# Designing a minibinder for a DUF1722 protein

The target is a DUF1722 domain-containing protein from Salibacterium salarium, possibly a single domain of it. The site is a helical surface that mixes aromatic, aliphatic and polar side chains, and the binder is a 75-residue miniprotein. All structures and changes in binding here come from computation, not measurement.

Target sequence: MDIVQIQNLKLATALTEKIWAANKYDVMAKGYQYYKFCSSYSKSMTSFLDTQLMLQNIRLMRGKPYNIDAYVNTMEHMWGYIKKEATTEEKETFHHYLNRSKHLPYSTFYQWNGSLKQAYCFFHQLLQKYPNNYLKHSGILFPEKYSAEITNKEGIFVIRNDRVWKII

Starting binder: STFKKLLKAVEEIAKEYPQDAEFPIYMLESLANHANSKERKIIERYKKKVKSKDYSKKEAQQIALEFVKEMKKIN

In silico complex, binder last:
């Protein structure tokens, strides 16, 4: 695979913002304080170095464990995109699973997976019934989006060493 | 200002999330790219202070709080 450095700052910035959009809910689910920092940084990128540091921040956050309160809050944020289309029964079911999650001890991922896994799986069922273009690109829901190539009219791009590269 | 927003986020983490005390230290380079010359001088001093040390989370929190305090004096 041959790759070349991106020379256009506007393109590098736009690609980095797209990568952030795909990762922002995963970061939020690890801590809202991390989301706030990364979100502010993404809106303020003015140099190639800023884009590299933004990608580094995302990589560091992806390595952190989920925080249960942050994950529950994140599920509520994503729910906001589809709640108007959901039936009363669907709303009750989702909130039932999510409310059970709020009282889990802060312990291993296995305890965390029980109630949150039910909420997560149910949310995926709702997305099949009520498709949403923004959420379908979110890496917390579709983990392959973290490592996928980015394709647009300018070409095909990959992330290497905290930098976006163009594939030739 | 972008720097002030980023500094406020760092302060919140340092004060309210002691389990995340190393995050402000990791963010020094990110802050530098939005810093003026006075702010950058302080950032470079703290980058040097943390580079050669192995420190506990309590020490990381204290370093981060001292950094924020010093930054507030010039803003």
């Amino acid at each position: 695979m041959d790759i070349v450095q991106i020379q256009n700052l506007k393109l590098a910035t736009a690609l980095t913002e797209k990568i952030w959009a795909a990762n922002k809910y995963d970061v939020m689910a690890k801590g809202y304080q991390y989301y706030k920092f990364c979100s502010s940084y993404s809106k303020s990128m003015t140099s190639f170095l800023d884009t590299q540091l933004m990608l580094q921040n995302i990589r560091l956050m992806r390595g952190k464990p989920y925080n249960i309160d942050a994950y529950v809050n994140t599920m509520e944020h994503m729910w906001g995109y589809i709640k108007k289309e959901a039936t009363t029964e669907e709303k009750e079911t989702f909130h039932h699973y999510l409310n059970r999650s709020k009282h889990l001890p802060y312990s291993t991922f296995y305890q965390w997976n029980g109630s949150l896994k039910q909420a997560y799986c149910f949310f995926h069922q709702l997305l099949q019934k009520y498709p949403n273009n923004y959420l379908k690109h979110s890496g917390i829901l579709f983990p392959e989006k973290y490592s996928a190539e980015i394709t647009n009219k300018e070409g095909i791009f990959v992330i290497r060493n905290d930098r976006v590269w163009k594939i030739i | 200002s972008t720097f002030k927003k980023l500094l406020k986020a760092v302060e919140e983490i340092a004060k309210e999330y002691p389990q995340d005390a190393e995050f402000p230290i990791y963010m020094l380079e990110s802050l530098a790219n939005h810093a003026n010359s006075k702010e950058r001088k302080i950032i470079e001093r703290y980058k040097k202070k943390v580079k050669s040390k192995d420190y506990s989370k309590k020490e990381a929190q204290q370093i981060a709080l001292e950094f924020v305090k010093e930054m507030k004096k010039i803003n």

Every edit is to the binder, and residues of the other chain are marked as the target's. Each candidate is compared with the baseline, the best design so far.

## Helix faces and polar contacts

What do Asp20→Pro, Glu29→Leu and Ser30→Ala together do to affinity?

Asp20, in a loop, hydrogen-bonds to target Gln33 and Tyr34 and pairs with target Lys64. On helix 2, Glu29 rests on target Leu53, while Ser30 touches target Phe37 and Tyr41 and hydrogen-bonds to target Asn57. The edits sharply reduce predicted affinity, leaving no reliable pose. Stripping several polar contacts at once may be responsible.

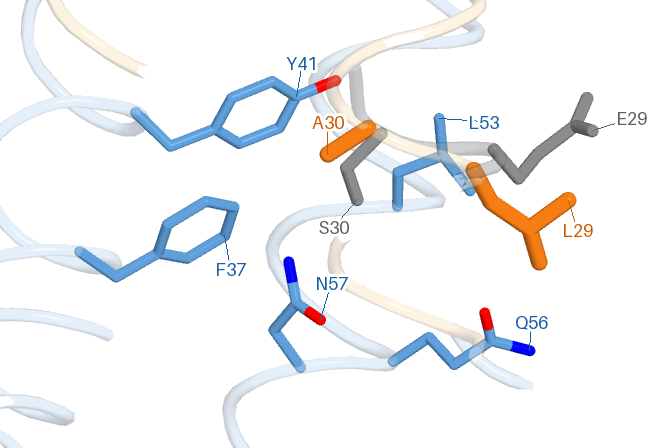
Ser30→Ala and Glu29→Leu near target Phe37, Tyr41, Leu53 and Asn57, with old side chains gray, new ones orange and target residues blue. These views use one predicted model apiece and draw its polar contacts as dashes; only those that persist from model to model count as bonds in the text.

Does Ile13→Gln hurt binding?

Ile13, on helix 1, lies against target Gln33. Yes, predicted binding suffers badly, and the binder finds no dependable placement. Although its neighbor is polar, this position probably needs a hydrophobic side chain.

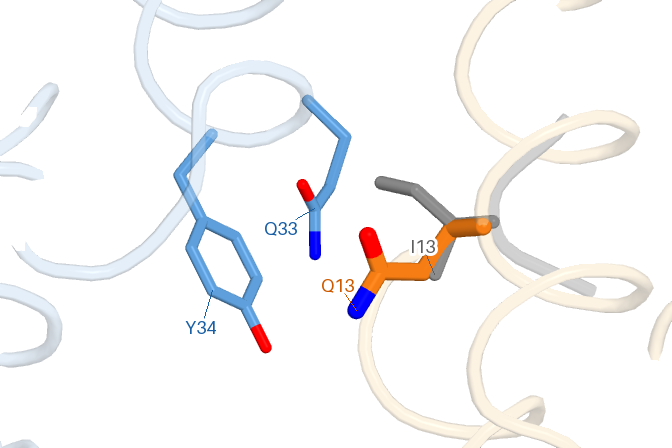
Ile13→Gln beside target Gln33 and Tyr34.

Should I prioritize a candidate with Glu12→Gln, Glu29→Met and His34→Tyr?

Glu12 forms a salt bridge with target Lys36, Glu29 meets target Leu53, and His34 sits against target Tyr41 and Ser44. No, predicted binding falls steeply, and the pose becomes uncertain. The lost charge or the bulkier ring could be responsible, but neither is tested alone.

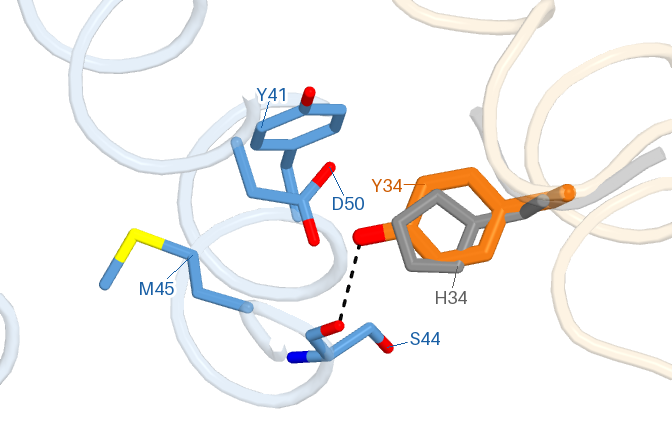
His34→Tyr near target Tyr41, Ser44, Met45 and Asp50.

Do Leu6→Ile, Glu12→Ala and Asn33→Leu damage the interface?

Leu6 nestles against target Phe37, Ser40 and Tyr41, and Glu12 pairs with target Lys36. Asn33 touches target Leu49 and hydrogen-bonds to target Asp50. Yes, binding is expected to suffer greatly, with no trustworthy complex. Two polar links are removed and a hydrophobic contact is reshaped, so the cause is ambiguous.

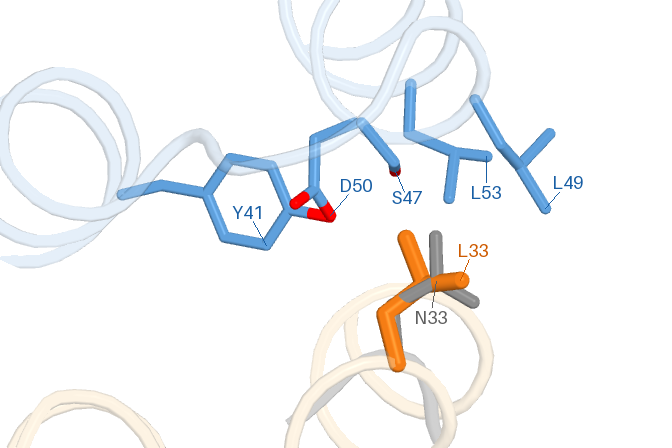
Asn33→Leu near target Leu49, Asp50 and Leu53.

## Around target Phe37 and Met61

Is the candidate with Tyr26→Phe, Ser30→Val and Ile43→Ala predicted to strengthen or weaken binding?

Neither Tyr26 on helix 2 nor Ile43 on helix 3 contacts the target consistently. Ser30 touches target Phe37 and Tyr41 and hydrogen-bonds to target Asn57. The edits are predicted to strengthen binding greatly, and all three enter the baseline.

The binder shifts, placing Phe26 against target Tyr34, Leu60, Met61 and Lys64, and Val30 against target Phe37. Ala43 stays out of the interface. Ile13 gains contact with target Lys36 and Phe37, Glu16 replaces Glu12 as the partner of that lysine, and Thr2 leaves target Ser44. Shedding two hydroxyls plausibly suits this greasy patch, though no single edit can take the credit.

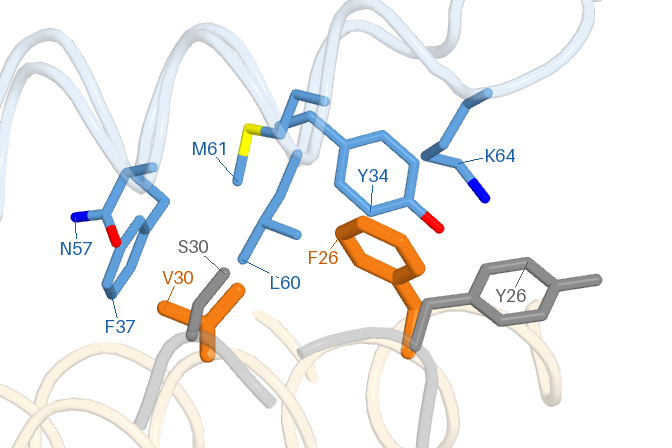
Ser30→Val and Tyr26→Phe among target Tyr34, Phe37, Leu60 and Met61.

Briefly: Val10→Met and binding?

Val10, on helix 1, presses on target Phe37. The edit severely impairs predicted binding, and no convincing pose remains. Methionine may be too long for the space beside the ring.

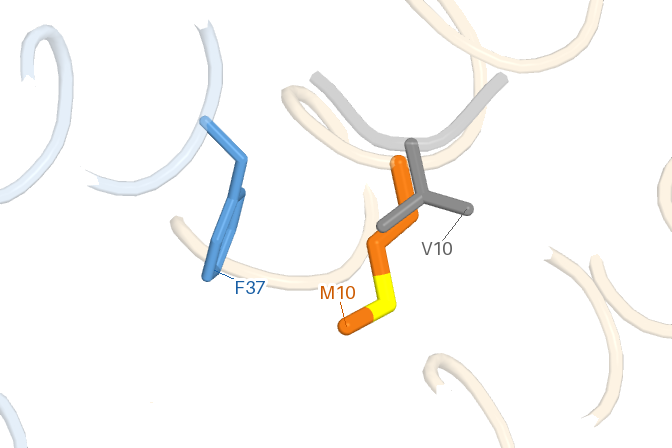
Val10→Met next to target Phe37.

What happens to affinity with Lys5→Pro, Phe26→Trp and Glu29→Lys?

Lys5 has no lasting target contact, Phe26 lies against target Tyr34, Leu60, Met61 and Lys64, and Glu29 grazes target Leu60. Predicted affinity drops a long way. Trp26 meets only target Phe37 and Met61, while Met27 loses target Tyr34 and Met61. Pro5 brushes target Ser44, and Lys29 holds nothing steadily. The larger ring may disturb the packing, or proline may distort helix 1.

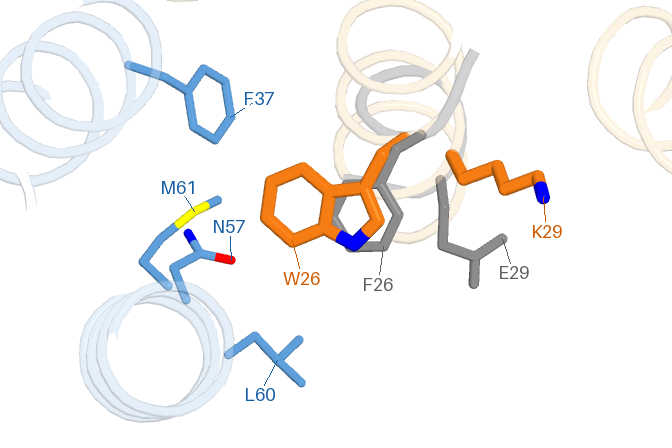
Phe26→Trp and Glu29→Lys near target Phe37, Asn57, Leu60 and Met61.

Do Leu6→Ala, Glu29→Pro and Asn33→Arg hurt binding?

Leu6 covers target Phe37 and Tyr41, Glu29 skims target Leu60, and Asn33 now hydrogen-bonds to target Gln56. Yes, the predicted loss is large, and the binder cannot be placed reliably. Alanine offers less hydrophobic surface and proline tends to break helices, so either could contribute.

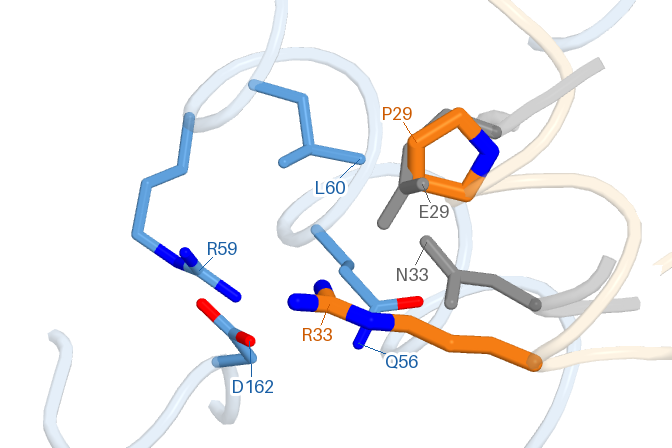
Asn33→Arg and Glu29→Pro near target Gln56, Arg59 and Leu60.

Is a candidate with Asp20→Thr, Met27→Phe and His34→Met worth prioritizing?

Asp20 hydrogen-bonds to target Gln33. Met27 fits against target Tyr34, Phe37 and Met61, and His34 against target Tyr41 and Leu53. No, modelled binding is far weaker, without a credible pose. A rigid ring might crowd the space that flexible methionine fills, but the other edits could matter as much.

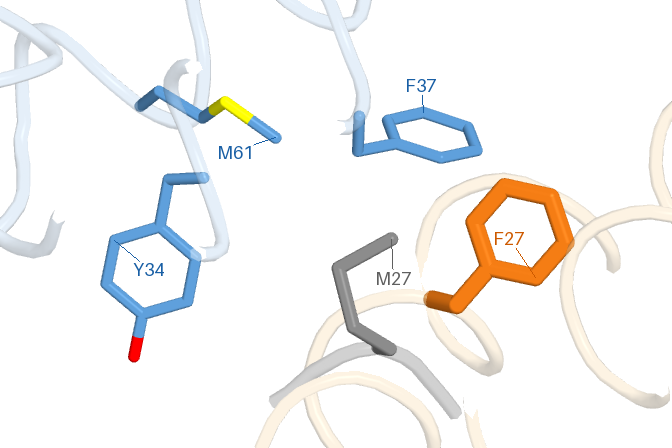
Met27→Phe facing target Tyr34, Phe37 and Met61.

## The loop and its flanking helices

Could you tell me whether Pro24→Leu damages the interface?

Pro24, early in helix 2, makes no regular contact with the target. No, the edit is predicted to benefit binding, and it joins the baseline. Leu24 also stays clear of the target, but the pose moves. Thr2 gains target Lys43 and Ser44, and Leu6 gains target Ser40. Phe26 and Met27 leave target Tyr34, and Phe26 also leaves target Lys64. The effect seems indirect, perhaps because leucine lets the helix settle differently.

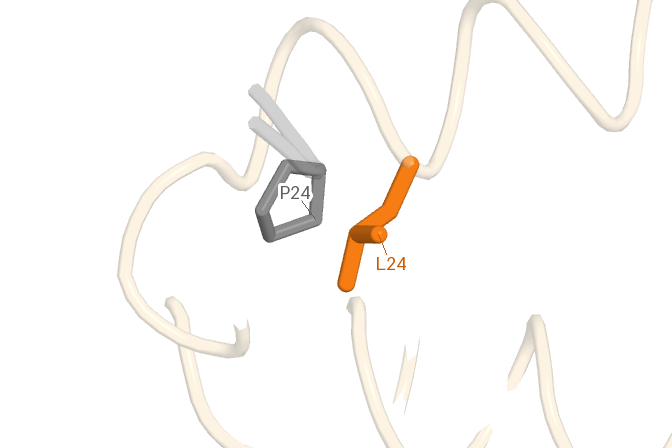
Pro24→Leu, with no target residue close enough to draw.

Are Thr2→Val, Asp20→Pro and Glu29→Gln predicted to strengthen or weaken binding?

Thr2 touches target Lys43 and Ser44, Asp20 hydrogen-bonds to target Gln33 and Tyr34, and Glu29 now has no stable partner. The answer is neither: predicted binding is about the same, and the baseline stays.

Val2 keeps target Ser44, Pro20 leans on target Tyr34, and Gln29 just reaches target Leu53. Glu16 loses its salt bridge, but the Pro18 backbone hydrogen-bonds to target Gln33, and Glu22 pairs with target Lys64. These new links may offset the losses.

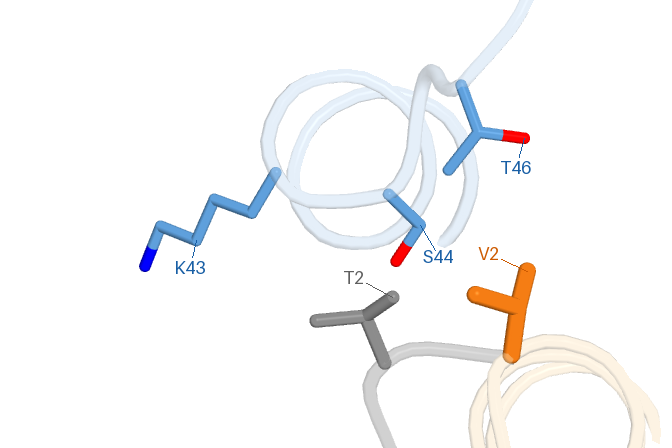
Thr2→Val near target Lys43, Ser44 and Thr46.

And binding with Asp20→Pro alone?

The edit again removes the side chain that hydrogen-bonds to target Gln33 and Tyr34. This time predicted binding is heavily impaired. The pose shifts, Pro20 scarcely reaches target Gln33, and Thr2 and Leu6 give up their recent gains. Those hydrogen bonds seem useful unless other contacts replace them, though the contacts don't reveal why the companion edits allow that.

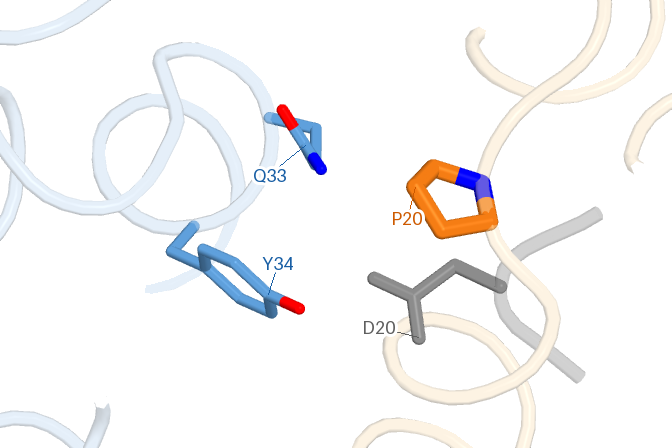
Asp20→Pro beside target Gln33 and Tyr34.

What does Glu29→Arg do to affinity?

Glu29 has no persistent target contact in this baseline. The edit leaves predicted affinity essentially unchanged and is not kept. Arg29 hydrogen-bonds to target Gln56 and Asp20 pairs with target Lys64, while Thr2 and Glu16 lose contacts. An exposed hydrogen bond probably adds little, since water competes for it.

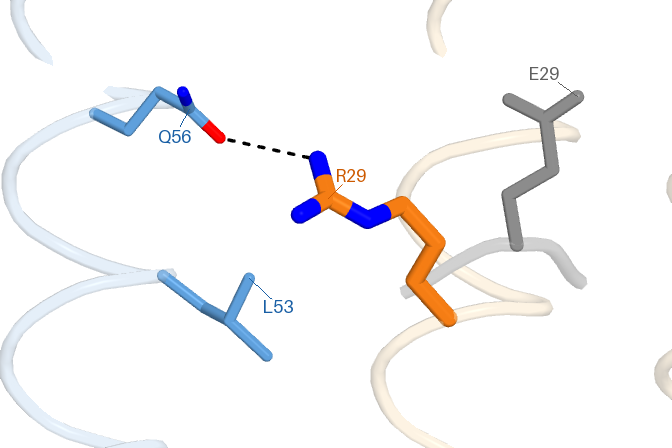
Glu29→Arg near target Leu53 and Gln56.

## Facing target Phe37 and Lys36

Do Phe3→Leu, Val10→Ile and Val30→Asp harm binding?

Phe3 lightly touches target Ser44, both valines contact target Phe37, and Val30 also meets target Tyr41. Yes, predicted binding is much worse, with no well-defined pose. Burying a carboxylate against aromatic rings is the likeliest problem, although extra bulk at position 10 may contribute.

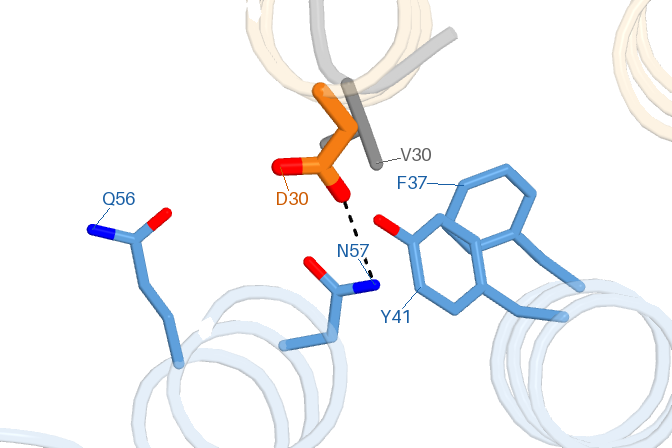
Val30→Asp near target Phe37, Tyr41, Gln56 and Asn57.

Should I prioritize Glu12→Arg?

In this baseline, Glu12 lies along target Lys36 and forms a salt bridge with it. No, predicted binding falls sharply. Arg12 puts a positive charge near that lysine, the pose shifts, and Asp20 and Phe23 lose their contacts with target Gln33. Repulsion in place of attraction is the probable cause.

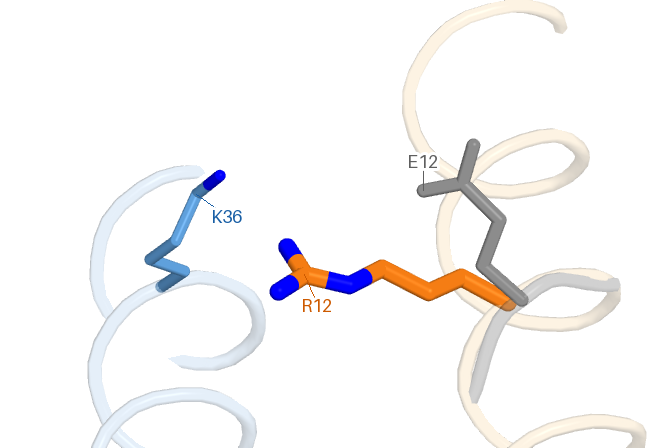
Glu12→Arg beside target Lys36.

## What this target wants

The best design carries Pro24→Leu, Tyr26→Phe, Ser30→Val and Ile43→Ala. Its predicted binding is far better than that of the starting binder, and its modelled interface is confident.

Final binder: STFKKLLKAVEEIAKEYPQDAEFLIFMLEVLANHANSKERKIAERYKKKVKSKDYSKKEAQQIALEFVKEMKKIN

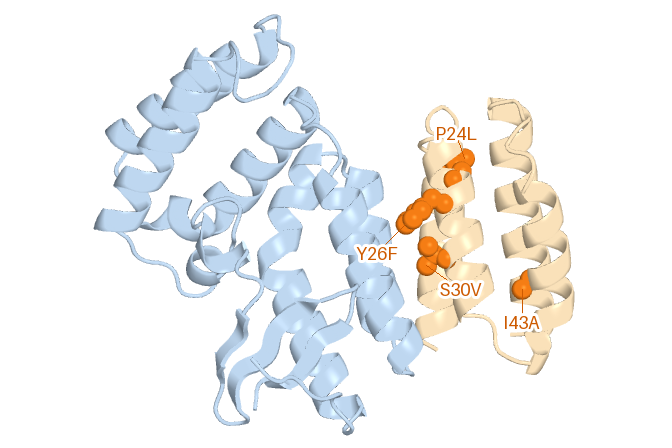
The final complex, with the target pale blue, the binder pale orange and side chains that differ from the start as orange spheres.

The predictions favor a close-fitting hydrophobic face around target Phe37, built from binder Leu6, Val10, Ile13, Phe23, Met27 and Val30. Position 10 seems to need a compact side chain, and position 13 a nonpolar one. Phe26 extends this face over target Leu60 and Met61, while His34 meets target Tyr41 and the backbone of target Ser44.

At the edges, they favor acidic side chains at binder positions 12 and 16 for target Lys36, and Asp20 for target Gln33 and Tyr34. Leucine is preferred to proline at position 24, while position 29 accepts arginine without gain.

They argue against methionine at 10, glutamine at 13, positive charge at 12 and proline at 20 on its own. Aspartate at 30, larger rings at 26 or 27, and new prolines within helices also look risky, though that evidence comes only from combined edits.